Designing a minibinder against a RelE/ParE family toxin

The target is a type II toxin-antitoxin system RelE/ParE family toxin from Bacteroidota.

Target sequence: MDGKEIRWSLKAIQDKIAILDYWMNRNKSKAYSQKLDRLFDRALNSAARNPASGKKTDYRNVRIRIVSHYLIFYLIQEKHIEVVRILDSRRNLSSLNL

Starting binder: MTIDELIEKINNPEIKKVLKRAFRIVRKYFDINEKTEYIIKKLLKEIIEAPKNIQYIIELLQQILKILFSGKYIKEEKKQ

Structure prediction before any mutation:
Amino acid sequence: MDGKEIRWSLKAIQDKIAILDYWMNRNKSKAYSQKLDRLFDRALNSAARNPASGKKTDYRNVRIRIVSHYLIFYLIQEKHIEVVRILDSRRNLSSLNL
Amino acid sequence: MTIDELIEKINNPEIKKVLKRAFRIVRKYFDINEKTEYIIKKLLKEIIEAPKNIQYIIELLQQILKILFSGKYIKEEKKQ
């Protein structure tokens, strides 16, 4: 199985930065944000190797990997996966469409 | 030029906004050493000079963010 390239939408980058910013400010420390960043990377590397193993959504080629309480939404493309959003599952999203 | 001055030269406002936020966060908790600063400035200059390919610019942005949050580069406090 080919390992797909990982690409990021700008919106997903903004999502991640907001999450890391939140935890740095809340904890007054970078440690958990660095851990989260590593966990996001590990989950996405796993998804790149096995894209169809993520949780299904209502969108045909969009899957989810879960890290802590965050949902990483990625779009499966021919030669890459694209990270499209990272959302907080505890927000009780009304139209999560899983 | 400083990192801040280079960020201000970036034409894409959303890229600029992300970088400003990332550096504000990072500077709060550790100093960027001289070697890391050099690498970051080189990447920022590439973003400024290559506005034609948004995907390439996003890849350069990701490299900068990886440096800032990974802790893999030499971030030791070797100034005294």

All structures and binding changes described here are computed predictions, and none has been checked by experiment.

What does Q62H, in the binder's fourth helix, do to the starting design, our first reference?

Prediction: The mutation is favored by the calculation. Like the glutamine before it, His62 rests against the target's Trp8 and Ile13, and it adds a hydrogen bond to target Lys16. The ring probably suits this spot because it offers a flat face for packing and a nitrogen that can accept a hydrogen bond. This candidate becomes the reference.

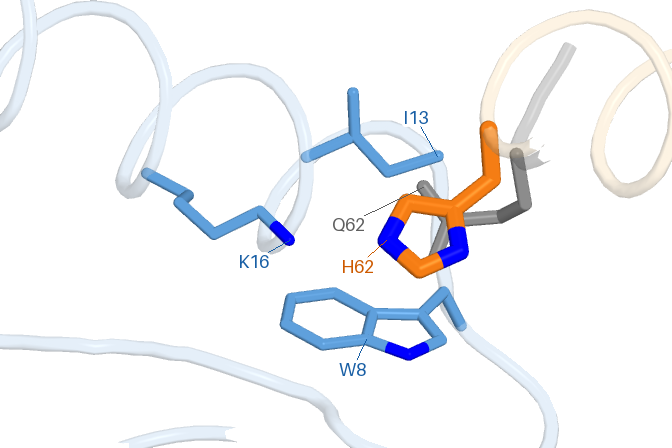
Q62H, with the old side chain in gray, the new one in orange, and target Trp8, Ile13 and Lys16 in blue. Throughout, dashed lines are the polar contacts of just the one model drawn; the description keeps to bonds found in a majority of the models.

How does F69Q fare, farther along the same helix?

Prediction: It is computed to be unfavorable. The binder's Phe69 covers Leu20 and Met24 on a target helix. Glutamine keeps Leu20 and shows a backbone hydrogen bond to target Gln34, but loses Met24. A polar amide is likely a poorer partner than a phenyl ring for this greasy patch, and Phe69 stays.

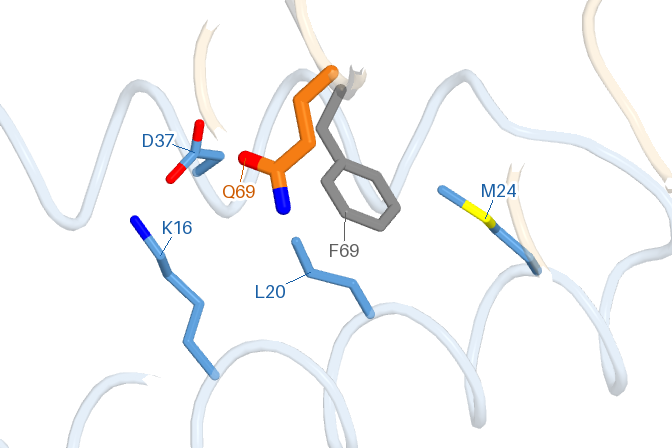
F69Q beside target Lys16, Leu20, Met24 and Asp37.

What if A22P in the second helix is paired with E59I in the fourth?

Prediction: The calculation strongly disfavors the pair, and both are dropped. Pro22 presses against target Ile17, which alanine only grazed, while Ile59 removes a negative charge near target Glu5 and finds no lasting partner. However, binder Arg21 loses its packing with target Ile17 and Ala18, and binder Lys28 its hydrogen bond to target Asn25. Proline lacks the backbone NH that a helix relies on, so distortion is plausible, though the two mutations cannot be judged separately.

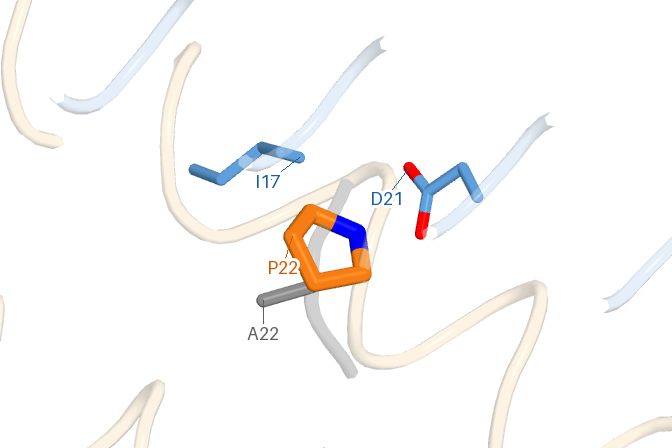
A22P with target Ile17 and Asp21.

What comes of L61F, which puts an aromatic ring in the fourth helix?

Prediction: This candidate is computed to be highly unfavorable. Binder Leu61 sits against target Ile13. Phenylalanine keeps that contact and reaches target Leu10 too, while binder Gln55 parts from target Arg7. The contacts alone hardly explain so large a penalty, but the ring may be too bulky or rigid for the space. Leucine is retained.

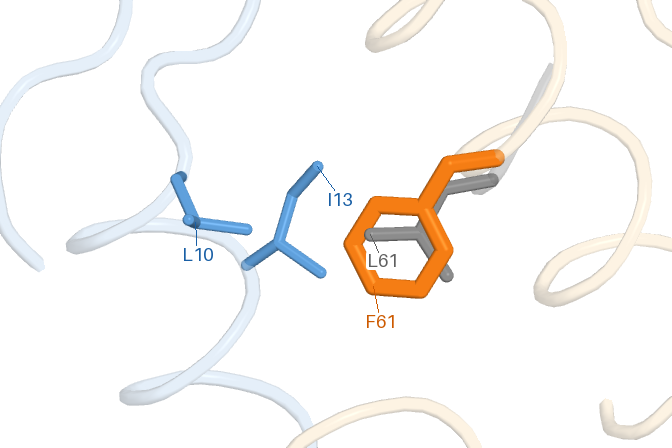
L61F next to target Leu10 and Ile13.

How does the second helix take Y29L?

Prediction: Leucine is disfavored by the calculation. The binder's Tyr29 lies across target Met24 and Lys28 and hydrogen bonds to target Asn25. Leucine holds only Met24, and a new contact between binder Phe30 and target Ser29 apparently does not make up the difference. The smaller side chain seems unable to span this patch, and the reference stands.

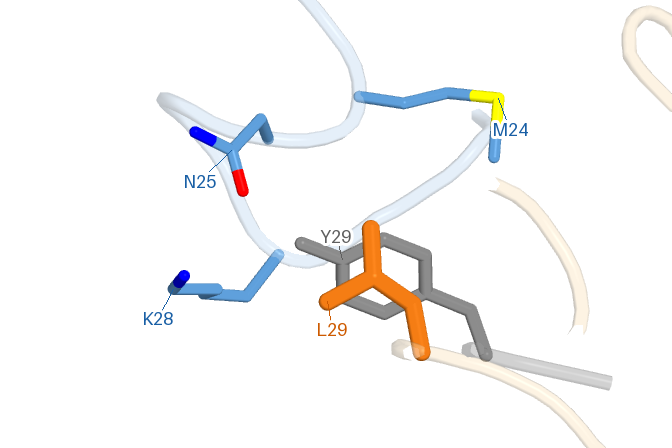
Y29L with target Met24, Asn25 and Lys28.

What happens when R21L removes a charge from the second helix?

Prediction: The calculation is essentially neutral. Binder Arg21 touches target Ile17 and Ala18 and forms a salt bridge with target Asp21. Leucine keeps just Ile17, and nearby contacts reshuffle. The salt bridge may be worth little overall, as is common for charge pairs exposed to water. Arg21 remains in the reference.

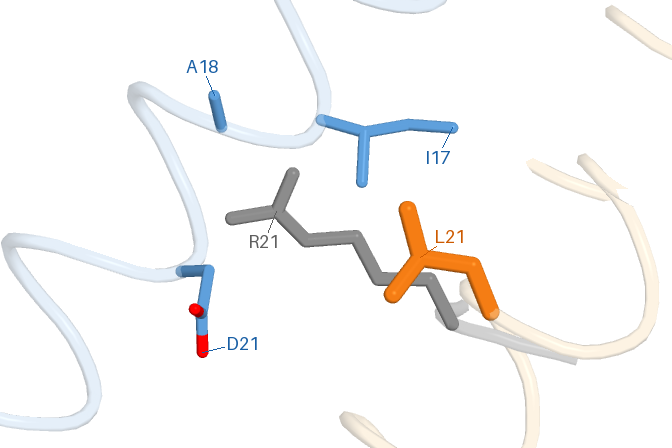
R21L opposite target Ile17, Ala18 and Asp21.

What does E14K, in the second helix, do together with L61F?

Prediction: The combination is strongly disfavored by the calculation. Lys14 settles against target Leu10, which the glutamate only brushed, and Phe61 again meets target Leu10 and Ile13. Binder Arg21 loses its packing with target Ile17 and Ala18, and binder Lys28 its bond to target Asn25. Since L61F fares similarly alone, it is the likelier cause. Neither mutation is kept.

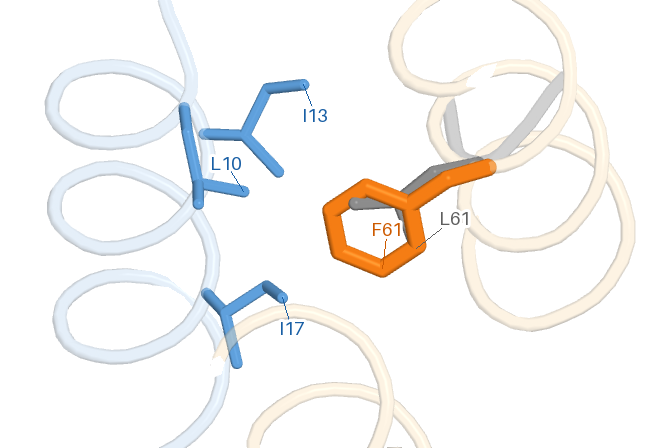
L61F among target Leu10, Ile13 and Ile17.

What about Y29W, a larger aromatic in the second helix?

Prediction: Tryptophan is computed to be favorable. It gives up the tyrosine's hydrogen bond to target Asn25, but keeps target Met24 and Lys28 and extends to Ser29 in the target's loop. Taken with the leucine result, this suggests that a broad, flat surface matters more here than the hydroxyl. Trp29 joins His62 in the reference.

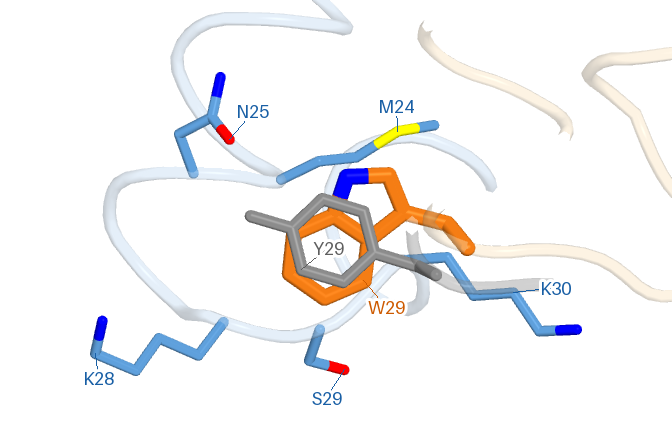
Y29W with target Met24, Asn25, Lys28, Ser29 and Lys30.

How does a candidate with I25A in the second helix and E59K in the fourth compare?

Prediction: It is neither favored nor disfavored, and the reference is unchanged. Ala25 still touches target Asp21 but lacks isoleucine's reach to Met24. Binder Glu59 lay near the like charge of target Glu5 while forming a salt bridge with target Arg7, and lysine engages neither steadily. Elsewhere, binder Trp29 gains a hydrogen bond to target Asn25 and binder Arg21 loses its salt bridge, so gains and losses may cancel.

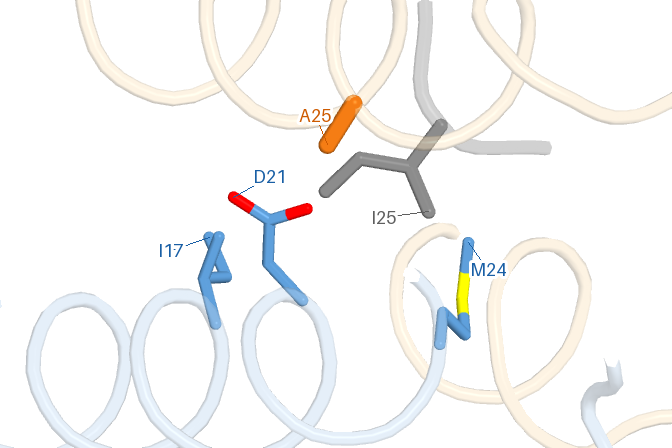
I25A near target Ile17, Asp21 and Met24.

What follows from Q55S and E59T, which shorten two side chains on the fourth helix?

Prediction: The computed outcome is about level, and neither is adopted. Ser55 only skims target Arg7, where glutamine had packed. Thr59 has no persistent target contact, shedding both the attraction to Arg7 and the repulsion from Glu5. Those opposing effects could explain why Glu59 seems dispensable.

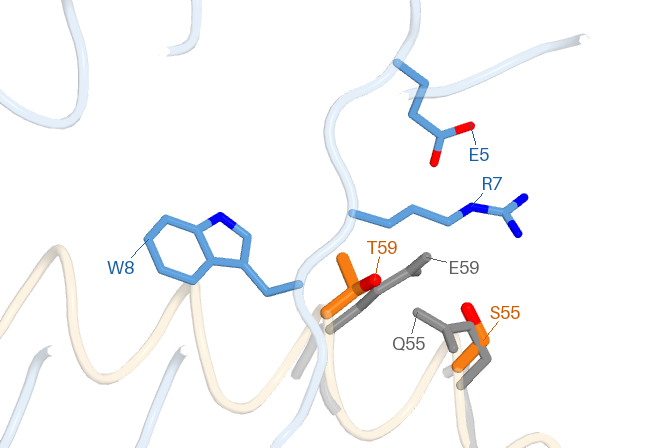
Q55S and E59T alongside target Glu5, Arg7 and Trp8.

What is the effect of H62Y with L65Q, a turn apart on the fourth helix?

Prediction: Together they are computed to be unfavorable. Tyr62 preserves the packing with target Trp8 and Ile13, but hydrogen bonds to target Asp41 instead of Lys16. Gln65 picks up Lys16 and, like leucine, touches target Ile17. Placing an amide against that hydrophobic residue may be costly, or tyrosine may fit less well, and this candidate cannot tell us which. His62 and Leu65 stay.

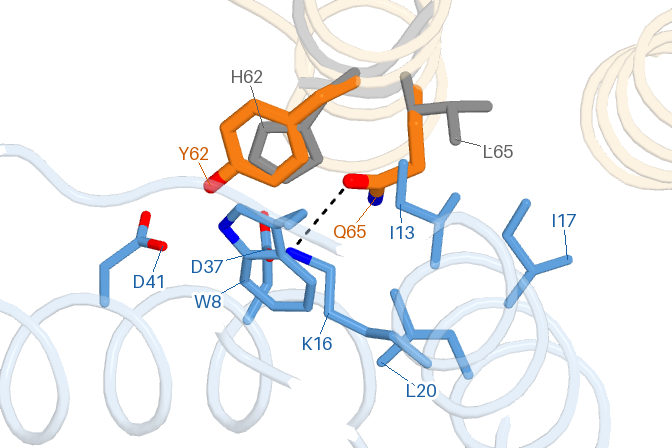
H62Y and L65Q with target residues including Trp8, Ile13, Lys16, Ile17 and Asp41.

How does D31M, in the loop after the binder's second helix, turn out?

Prediction: The calculation shows no real preference. Neither aspartate nor methionine makes sustained contact with the target, which probably explains the indifference. Binder Trp29 slips off target Ser29 and binder Phe30 off target Gln34, at no evident cost. The mutation is not carried forward.

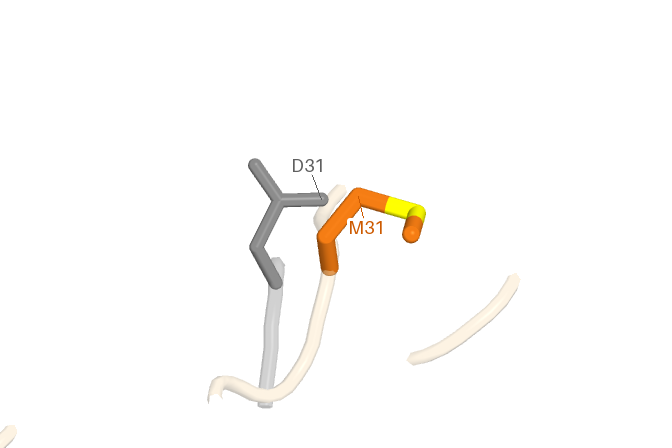
D31M, with no target residue near enough to be drawn.

What does V18L do in the second helix?

Prediction: The calculation disfavors it. Binder Val18 touches target Gln14, and leucine adds target Ile13 and Ile17, while binder Arg21 loses its own hold on Ile17. The wider contact does not explain the result, although crowding between the helices is one possibility. Valine remains.

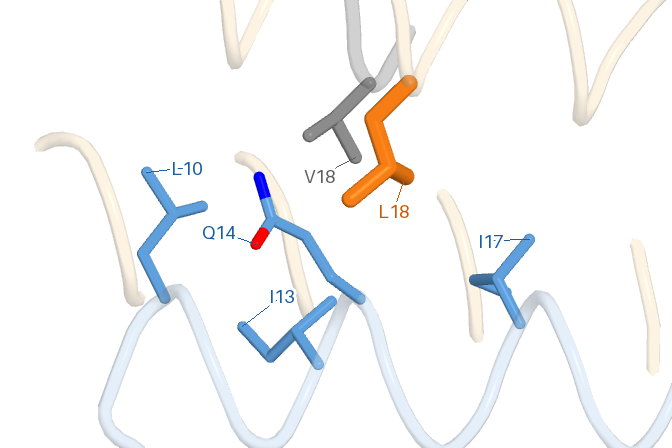
V18L facing target Leu10, Ile13, Gln14 and Ile17.

What if A22I in the second helix comes with Q55E in the fourth?

Prediction: This pair is favored by the calculation. Ile22 reaches target Ile17, where alanine made no consistent contact, and Glu55 turns simple packing against target Arg7 into a salt bridge. Both make chemical sense, one matching a hydrophobic surface and the other a positive charge, but neither is tested alone, so the credit cannot be divided. Both enter the reference.

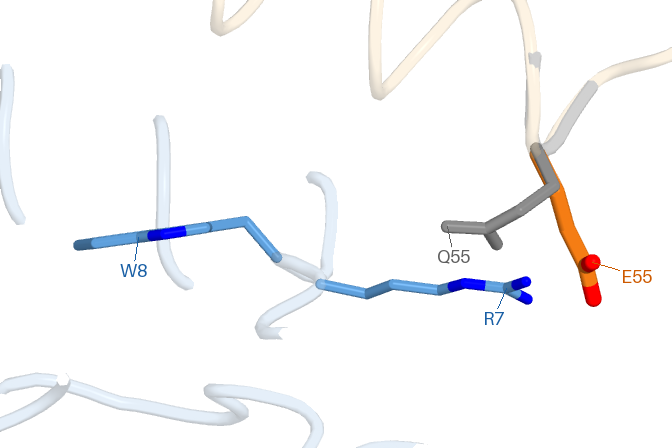
Q55E beside target Arg7 and Trp8.

How does R21W fare, right next to binder Ile22?

Prediction: It is computed to be roughly neutral. In this reference, binder Arg21 touches only target Ile17, whereas tryptophan spreads over target Gln14, Ile17 and Ala18. With leucine also neutral earlier, the position appears to accept quite different side chains without rewarding extra coverage. Arginine is kept.

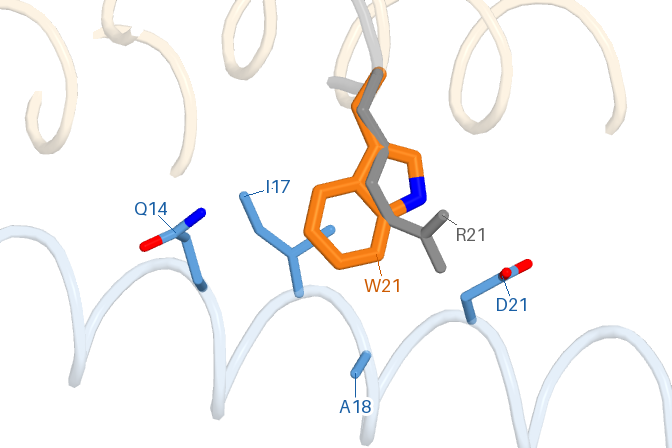
R21W with target Gln14, Ile17, Ala18 and Asp21.

What results from I25L in the second helix plus E59Q in the fourth?

Prediction: The calculation finds little difference, and the reference holds. Leu25 adds target Met24 to the existing contact with Asp21. Where glutamate had no stable partner, Gln59 lies against target Arg7 and hydrogen bonds to the backbone of target Trp8. These gains may be offset as binder Ile15, Leu61 and Leu65 lose touch with target Leu10, Ile13 and Ile17, respectively.

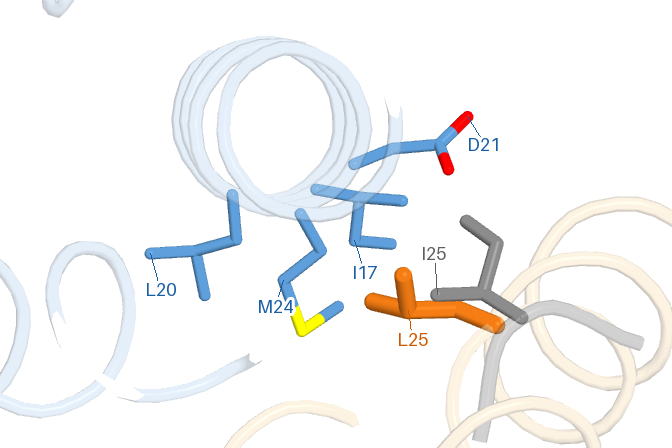
I25L near target Ile17, Leu20, Asp21 and Met24.

What happens with L61H in the fourth helix?

Prediction: The mutation is computed to be strongly unfavorable and is set aside. Histidine touches target Ile17 as well as leucine's partner Ile13, but the binder shifts on the target. Binder His62 loses its packing with target Trp8 and Ile13 and its hydrogen bond to Lys16. Since both a polar and a nonpolar ring fare badly at position 61, leucine's shape probably matters along with its hydrophobicity.

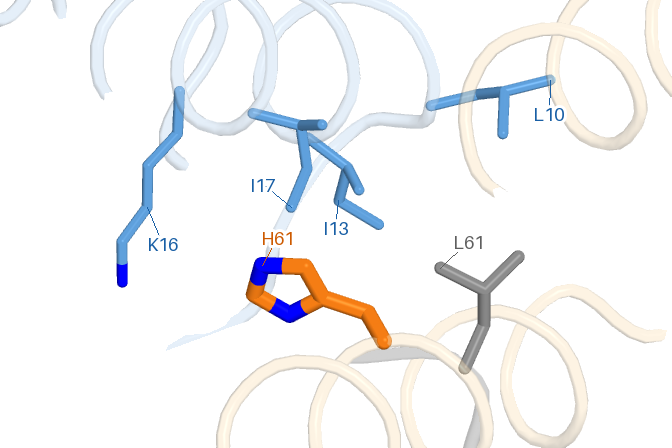
L61H among target Leu10, Ile13, Lys16 and Ile17.

The best design overall carries A22I, Y29W, Q55E and Q62H. The calculation strongly favors it over the start, and its interface is predicted with confidence.

Final binder: MTIDELIEKINNPEIKKVLKRIFRIVRKWFDINEKTEYIIKKLLKEIIEAPKNIEYIIELLHQILKILFSGKYIKEEKKQ

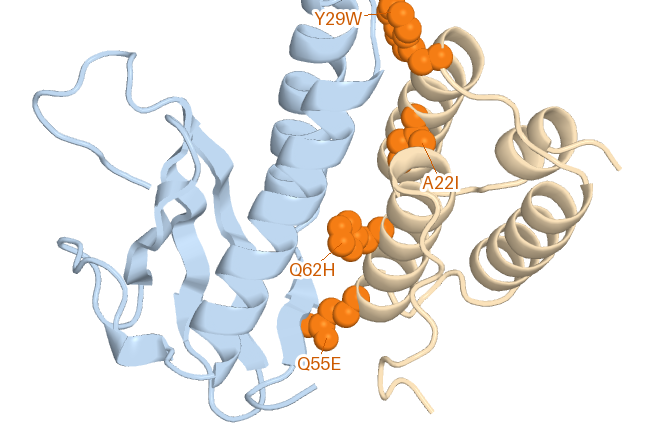
The whole final complex, with the target pale blue, the binder pale orange, and the side chains that differ from the start as orange spheres.

What does this target want from a binder? The predictions favor two helices that cover the target's hydrophobic stripe of Leu10, Ile13, Ile17, Leu20 and Met24. In the middle, the binder uses aliphatic side chains: Val18, Ile22, Leu61 and Leu65. Toward target Met24, aromatics are preferred, with binder Phe69 over the helix and Trp29 reaching the adjoining loop. Polar partners flank the stripe, as binder His62 bonds to target Lys16 while packing against Trp8, and binder Glu55 pairs with target Arg7, although Glu55 and Ile22 are supported only as a pair.

Binder positions 21 and 31 look tolerant, as do 25 and 59 in the neutral pairs. The predictions argue most strongly against rings at 61 and, with less certainty about the cause, proline at 22. They also disfavor leucine at 18 or 29, glutamine at 69, and tyrosine at 62 combined with glutamine at 65. Side chains that fit their space appear to count for more than those that simply touch more of the target.